# Editing a minibinder for the exodeoxyribonuclease 7 small subunit

The target is the exodeoxyribonuclease 7 small subunit from Gemmatimonadota.

Target sequence: MATFEQVLARLEEIVEEMNRDQVPLDRALALFEEGIGHLRQATAELGRAEAAVKVLTERTDGVLEATALGE

Starting binder: MSKPRRVAMAFLEFLNENKHKMSRELQVKLLILAAEMYIYVEEGEYDEARRALREFIEEYAEHADWDELEEAIEEILND

Backbone model:
């Protein structure tokens, strides 16, 4: 679903820019809130914030599995 | 600054200070939690926000020192 992909893309952009030290925190907050706008839309469609977050977590599959392997 | 924005800023400040210790995937997961808590706090669901944070920290306890984040969040929620 494009809405969840938009949230992930925005959050990944924030992480990438912060790791390059290219974004002041004010700008990071603005980017984050744009991502929240997309998440609100997804939350309204699913009816719950928890459900929307579970979808995002599933779309980022591999992070928890990598943690199990690299810990 | 509104409470949801304060929560988001606390997460971003923590991320910026600790990014060198965390994988990119964990950093993204941290921001997903921040988004969930932002929405909970907007809705006045402070107990749900606290639970989400606690569960995340328990799952990733060994990956960072979460104390500063926990303290910042509790200060915001109790303010």
């Amino acid at each position: 679903m494009a809405t969840f992909e938009q949230v992930l893309a925005r959050l990944e952009e924030i992480v990438e820019e912060m790791n390059r030290d290219q974004v002041p925190l004010d700008r990071a907050l603005a980017l984050f809130e744009e991502g929240i706008g997309h998440l609100r839309q997804a939350t309204a469609e699913l009816g719950r914030a928890e459900a929307a977050v579970k979808v995002l977590t599933e779309r980022t599959d591999g992070v928890l599995e990598a943690t199990a392997l690299g810990e | 600054m509104s409470k949801p924005r304060r929560v988001a800023m606390a997460f971003l400040e923590f991320l910026n200070e600790n990014k060198h210790k965390m994988s990119r995937e964990l950093q993204v997961k941290l921001l997903i939690l921040a988004a969930e808590m932002y929405i909970y706090v907007e809705e006045g669901e402070y107990d749900e926000a606290r639970r989400a944070l606690r569960e995340f920290i328990e799952e990733y306890a060994e990956h960072a020192d979460w104390d500063e984040l926990e303290e910042a969040i509790e200060e915001i929620l109790n303010d």

All structures and binding effects here are computed estimates, which only experiments could confirm.

## Mutant 1

Q: How does Val28Leu + Lys29Arg + Ala35Glu + Glu68Gly alter the way the binder recognises the target?

A: Predicted recognition improves, making this the best design so far. In the binder's second helix, Ala35 touched only target Phe32. The longer Glu35 also reaches target Leu11, Gly35 and Ile36, hydrogen-bonding to the Ile36 backbone. Arg29 gains a salt bridge with target Asp61, Leu28 trades target Val15 for Leu11, and Gly68 makes no lasting contact. No edit can be credited alone.

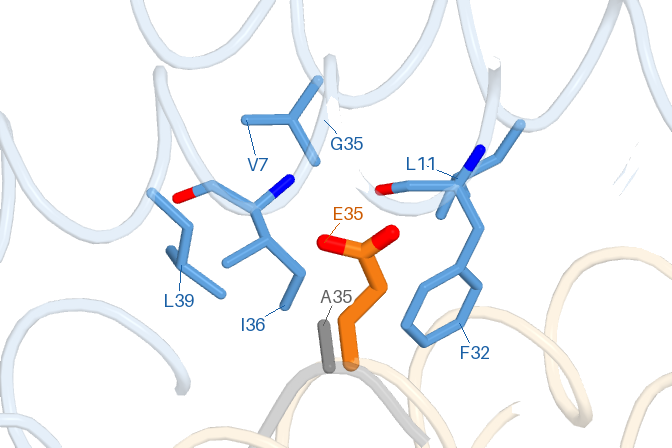
Ala35Glu near target Leu11, Phe32 and Ile36, with the old side chain gray, the new one orange and target residues blue. These views use one predicted model apiece and draw its polar contacts as dashes; the text goes by what most predictions agree on, which may be fewer bonds.

## Mutant 2

Q: Is it true that Lys19Arg + Ile32Ser would leave binding unaffected?

A: No, predicted binding drops sharply. Arg19 keeps the lysine's contacts with target Met18. Binder Ile32, however, nestled against target Leu8, Leu56 and Thr60, while serine only hydrogen-bonds to Thr60. Losing that hydrophobic contact is the likelier cause.

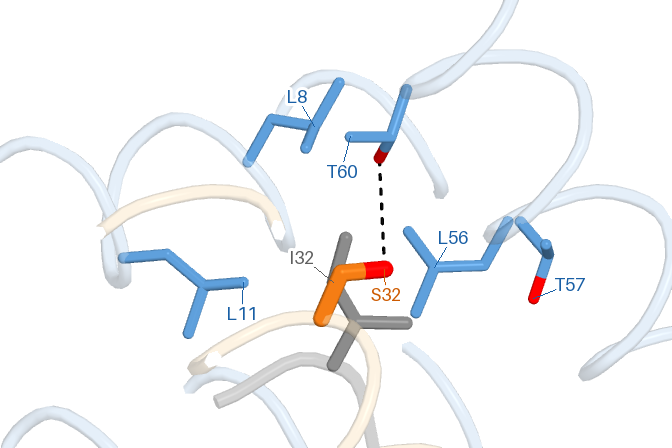
Ile32Ser beside target Leu8, Leu56 and Thr60.

## Mutant 3

Q: Leu28Val + Leu31Asn + Ile32Met + Tyr40Trp would impair recognition. True?

A: True, severely so in the prediction, which finds no reliable placement for the binder. Binder Leu31 lay against target Leu11 and Ile14, and polar asparagine probably suits them poorly, though neighbouring positions 28 and 32 change too.

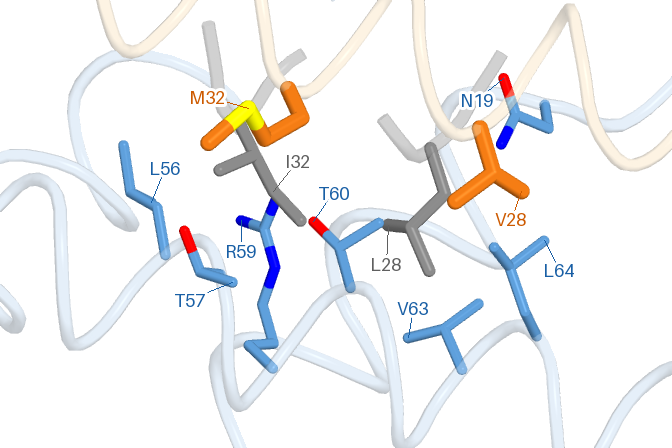
Ile32Met and Leu28Val with target Leu56, Thr60 and Leu64.

## Mutant 4

Q: Is Leu12Arg + Leu15Ala + Lys19Glu + Leu28Phe expected to keep, gain or lose binding?

A: It is expected to lose heavily, and its position on the target is uncertain. In the binder's first helix, Leu12 met target Ile14, Ala28 and Leu29, and Leu15 covered target Met18. Adding charge and removing bulk plausibly spoils this oily surface.

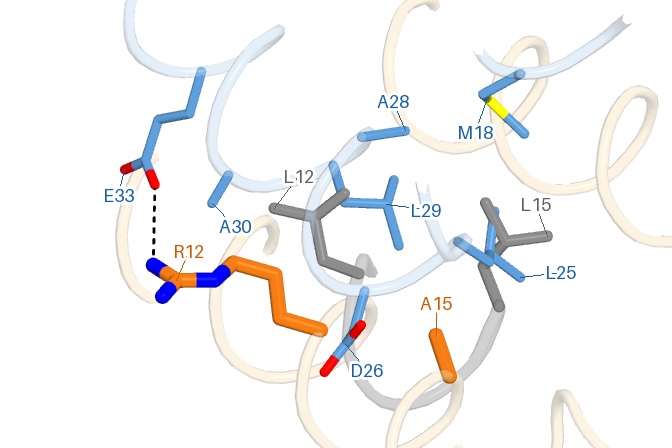
Leu12Arg and Leu15Ala near target Met18, Ala28 and Leu29.

## Mutant 5

Q: Which direction does binding move with Arg24Gln + Leu31Trp + Ala34Thr + Glu43Phe?

A: Steeply downward in the model, with no dependable bound arrangement. Binder Leu31 and Ala34 sat against target Leu11, Ile14 and Phe32, where larger side chains may not fit. The hydrogen-bonding arginine beside target Asn19 is replaced as well.

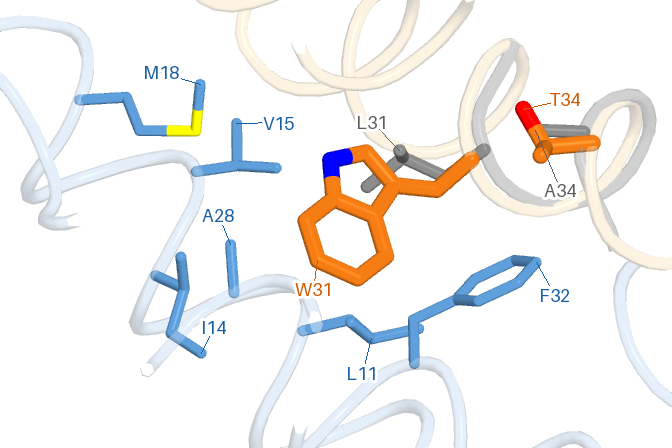
Leu31Trp and Ala34Thr with target Leu11, Ile14 and Phe32.

## Mutant 6

Q: Does Asn16Tyr + Lys19Arg strengthen binding?

A: No, predicted binding stays about the same, and the edits are not kept. Both positions still touch target Met18. Arg19 adds a salt bridge to target Asp21, while binder Arg24 loses its hydrogen bond to target Asn19. Arginine's acceptability here points further to Ile32Ser as the problem in mutant 2.

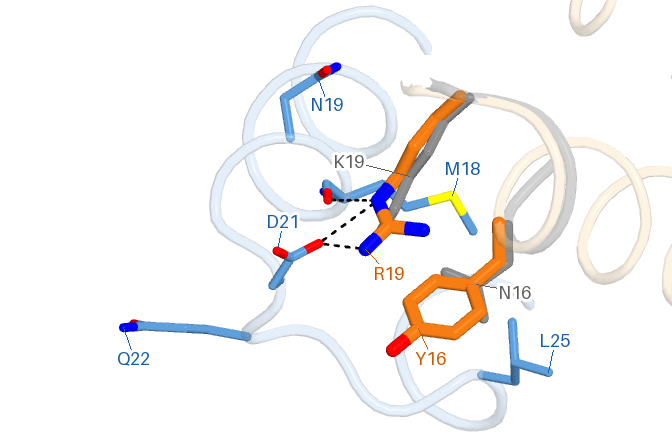
Lys19Arg and Asn16Tyr near target Met18, Asn19 and Asp21.

## Mutant 7

Q: How does Arg5Glu + Lys19Glu + Glu36Met + Glu43Pro alter recognition?

A: Predicted recognition worsens greatly, and the binder cannot be placed with confidence. Binder Arg5 paired with target Glu33, and Lys19 lay near target Asp21, so both charge reversals could be repulsive. Proline may also disturb the second helix.

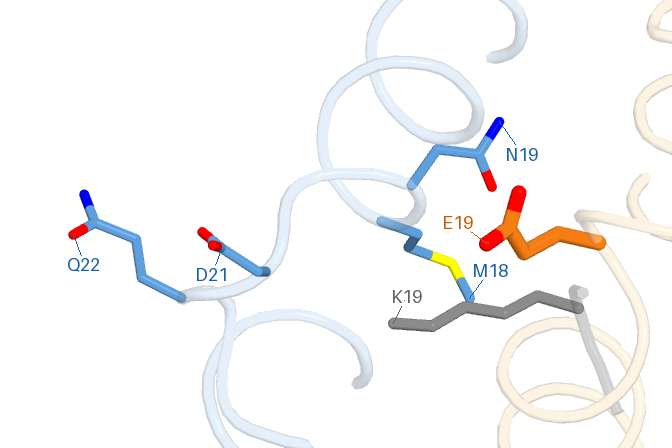
Lys19Glu near target Met18 and Asp21.

## Mutant 8

Q: Would Leu31Ile + Ile32Tyr leave binding unaffected?

A: No, computed binding falls a long way. Ile31 still meets target Leu11 and Ile14, but Tyr32 gives up target Leu8, Leu56 and Thr60 and touches only Leu11. The ring seems a poor match for the space isoleucine filled.

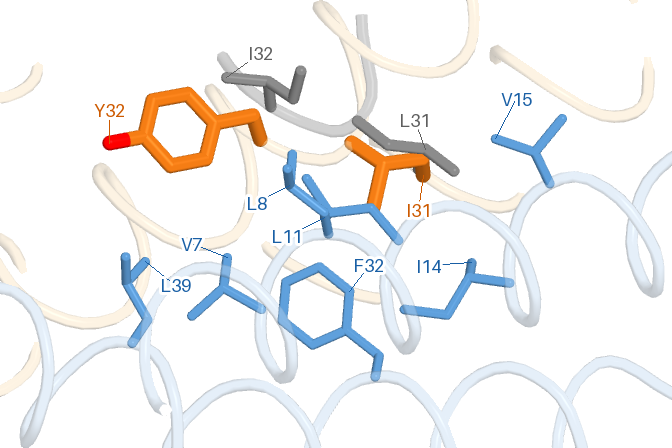
Ile32Tyr and Leu31Ile with target Leu8, Leu11 and Ile14.

## Mutant 9

Q: Ala34Val + Glu35Ile + Tyr38Ile + Ile39Leu would impair recognition. True?

A: True, predicted recognition is impaired. Val34, Ile35 and Ile38 all still touch target Phe32, but the hydrogen bonds from binder Glu35 to the target Ile36 backbone and from binder Tyr38 to target Glu33 vanish. Leu39 shifts from target Ile36 and Leu39 to Ala49. Hydrophobic contact alone may not replace those polar anchors.

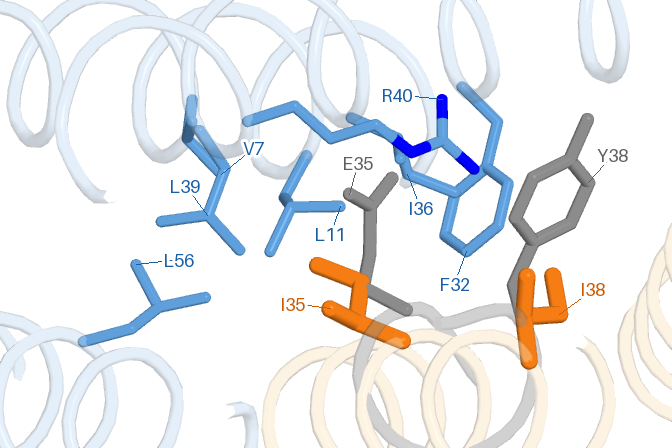
Glu35Ile and Tyr38Ile beside target Leu11, Phe32 and Ile36.

## Mutant 10

Q: Is Ala34Trp + Glu36Tyr expected to keep, gain or lose binding?

A: A large loss is expected, with no trustworthy model of the complex. Binder Ala34 rested on target Phe32, and Glu36 on target Val53. Bulky rings there could hold the helices apart.

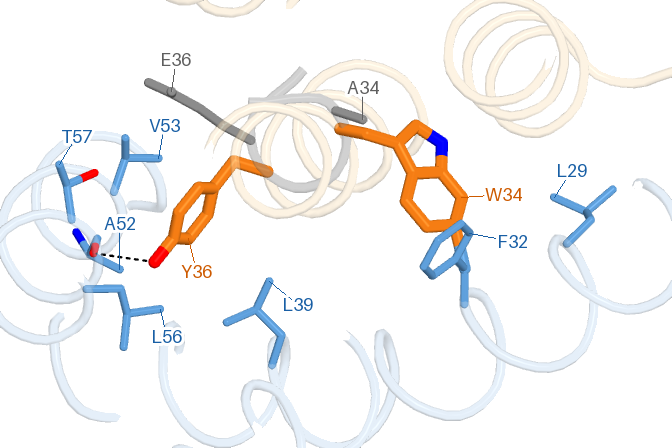
Glu36Tyr and Ala34Trp with target Phe32 and Val53.

## Mutant 11

Q: Which direction does binding move with Ala34Val + Glu43Asn?

A: Downward, by prediction. Binder Glu43 only grazed target Ala49, and Asn43 makes no lasting contact. Val34 still meets target Phe32, but binder Glu35 loses touch with target Gly35. Even valine may be too big at position 34.

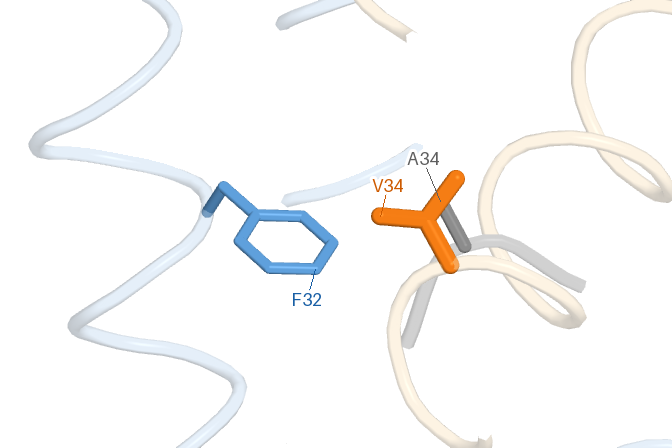
Ala34Val against target Phe32.

## Mutant 12

Q: Does Ala8Gly + Phe11Ala strengthen binding?

A: Yes, predicted binding strengthens, and this becomes the best design so far. Binder Ala8 leaned on target Phe32, whereas Gly8 merely brushes target Leu29 and Phe32. Binder position 11 has no persistent target contact either way. The contacts do not explain the gain.

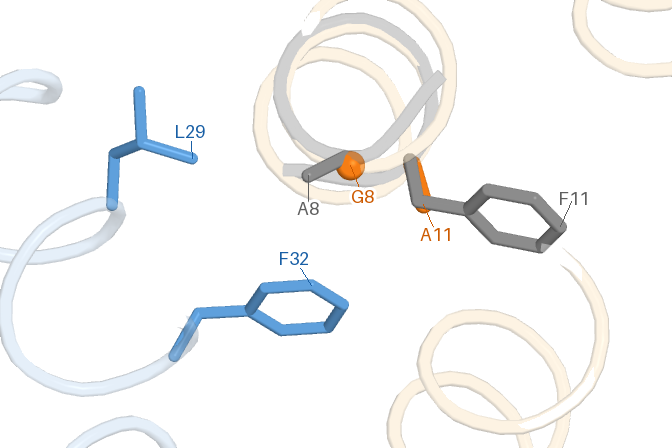
Ala8Gly and Phe11Ala, with target Leu29 and Phe32.

## Mutant 13

Q: How does Met1Pro + Glu36Val alter recognition?

A: Predicted recognition improves, and both edits join the best design so far. Binder position 1 stays clear of the target. Val36 touches target Val53 as the glutamate did, and a small nonpolar residue plausibly suits that partner better. Binder Leu12 also gains contact with target Phe32.

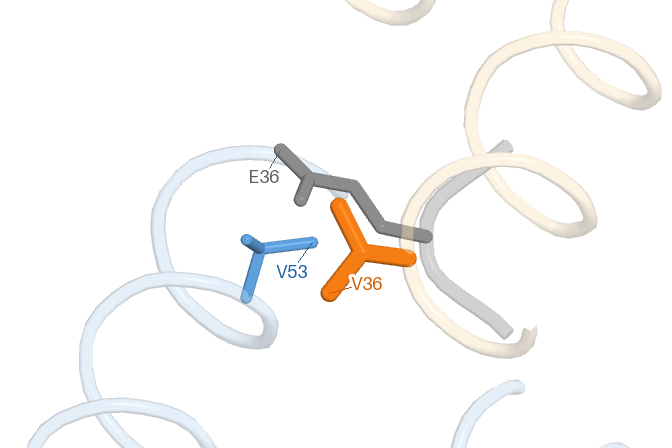
Glu36Val beside target Val53.

## Mutant 14

Q: Is it true that Glu25Asn + Glu35Arg would leave binding unaffected?

A: No, predicted binding plunges, and the binder's placement becomes unreliable. Binder Glu25 touched target Leu64, while Glu35 fitted among target Leu11, Phe32, Gly35 and Ile36. Arginine is longer and oppositely charged, so it probably cannot reproduce that fit or its backbone hydrogen bond.

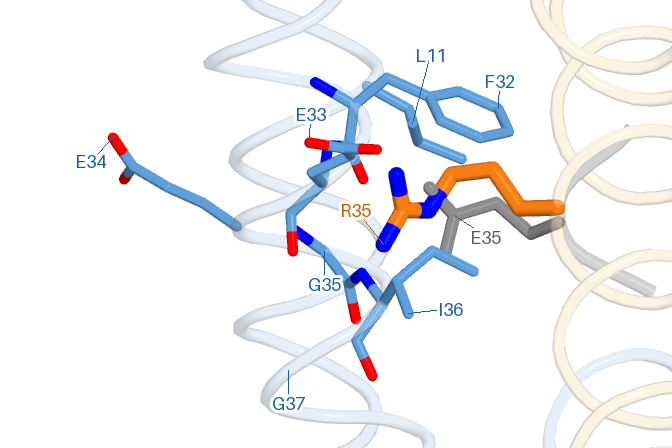
Glu35Arg, overlaid on the earlier design's pose, near target Phe32, Gly35 and Ile36.

## Mutant 15

Q: Glu13Leu + Ala34Trp would impair recognition. True?

A: True, the predicted damage is large. Leu13 keeps contact with target Leu25, and Trp34 with target Phe32, but binder Leu12 loses target Ile14 and Phe32. Crowding by tryptophan would fit the other results at position 34.

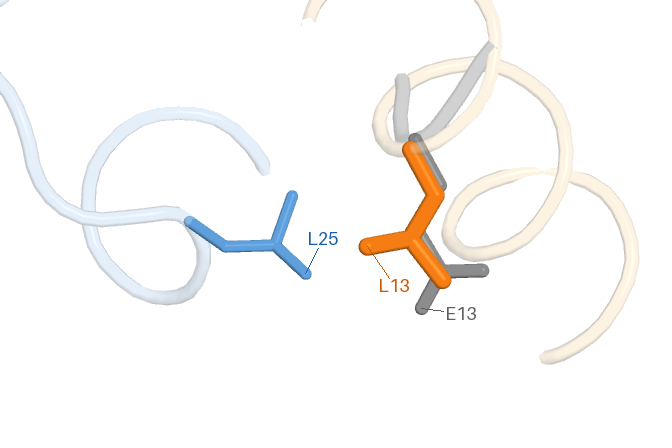
Glu13Leu next to target Leu25.

## Mutant 16

Q: Is Leu28Glu + Glu42Asp expected to keep, gain or lose binding?

A: It is expected to lose a great deal. Binder Leu28 sat against target Leu11, Glu12 and Leu64. Glu28 instead touches target Val15 and brings a negative charge close to target Glu12. The shorter Asp42 loses the salt bridge to target Arg40. Both changes probably hurt.

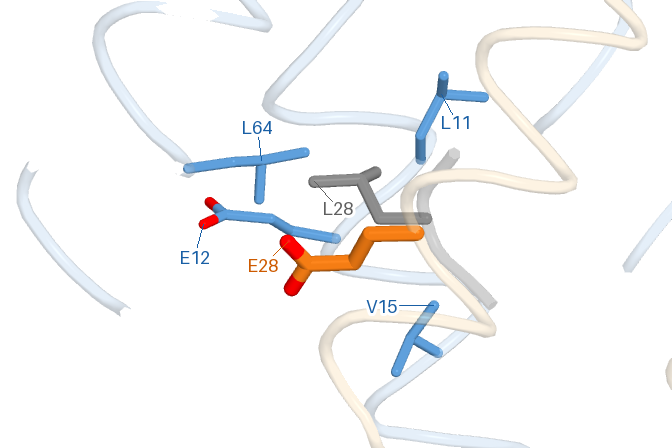
Leu28Glu near target Leu11, Glu12 and Leu64.

## Mutant 17

Q: Which direction does binding move with Leu15Asn + Arg29Glu + Tyr38Asp + Ile39Thr?

A: Far downward in the prediction, with no convincing bound position. Binder Leu15, Tyr38 and Ile39 covered target Met18, Phe32, Ile36 and Leu39, which smaller polar residues probably serve badly. Glu29 also puts an acid where arginine paired with target Asp61.

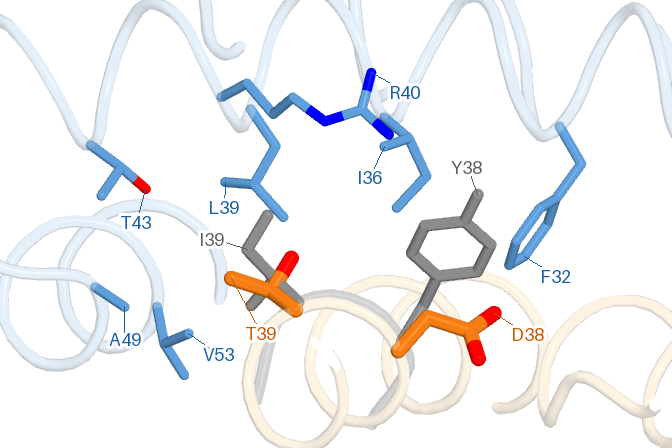
Ile39Thr and Tyr38Asp, overlaid on the earlier design's pose, near target Phe32, Ile36 and Leu39.

## What this target wants

The best design overall is mutant 13, which carries Met1Pro + Ala8Gly + Phe11Ala + Val28Leu + Lys29Arg + Ala35Glu + Glu36Val + Glu68Gly. It is predicted to bind far better than the start, with a confidently modelled interface.

Final binder: PSKPRRVGMAALEFLNENKHKMSRELQLRLLILAEVMYIYVEEGEYDEARRALREFIEEYAEHADWDGLEEAIEEILND

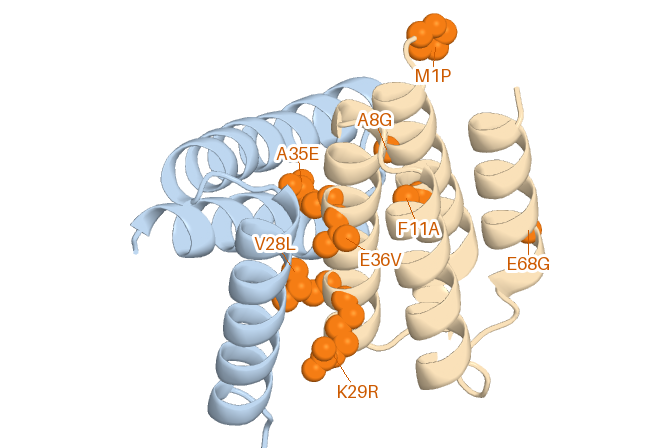
The final complex, with the target pale blue, the binder pale orange and side chains that differ from the start as orange spheres.

The predictions favor an aliphatic core on the binder: Leu12 and Leu15 over target Leu29 and Met18, Leu28 and Leu31 around target Leu11, and Ile32 against target Leu8 and Leu56. They favor small residues nearby, with Ala34 facing target Phe32 and Val36 facing target Val53.

Polar side chains are favored where they have a partner. Binder Glu35 and Tyr38 both cover hydrophobic surface and make hydrogen bonds, while binder Arg5, Arg29 and Glu42 pair with target Glu33, Asp61 and Arg40. Binder position 19 accepts lysine or arginine.

Since edits came in groups, each preference is an inference. The predictions argue against enlarging binder Ala34, replacing Ile32, putting polar residues in the aliphatic core, and placing acids opposite the target's own.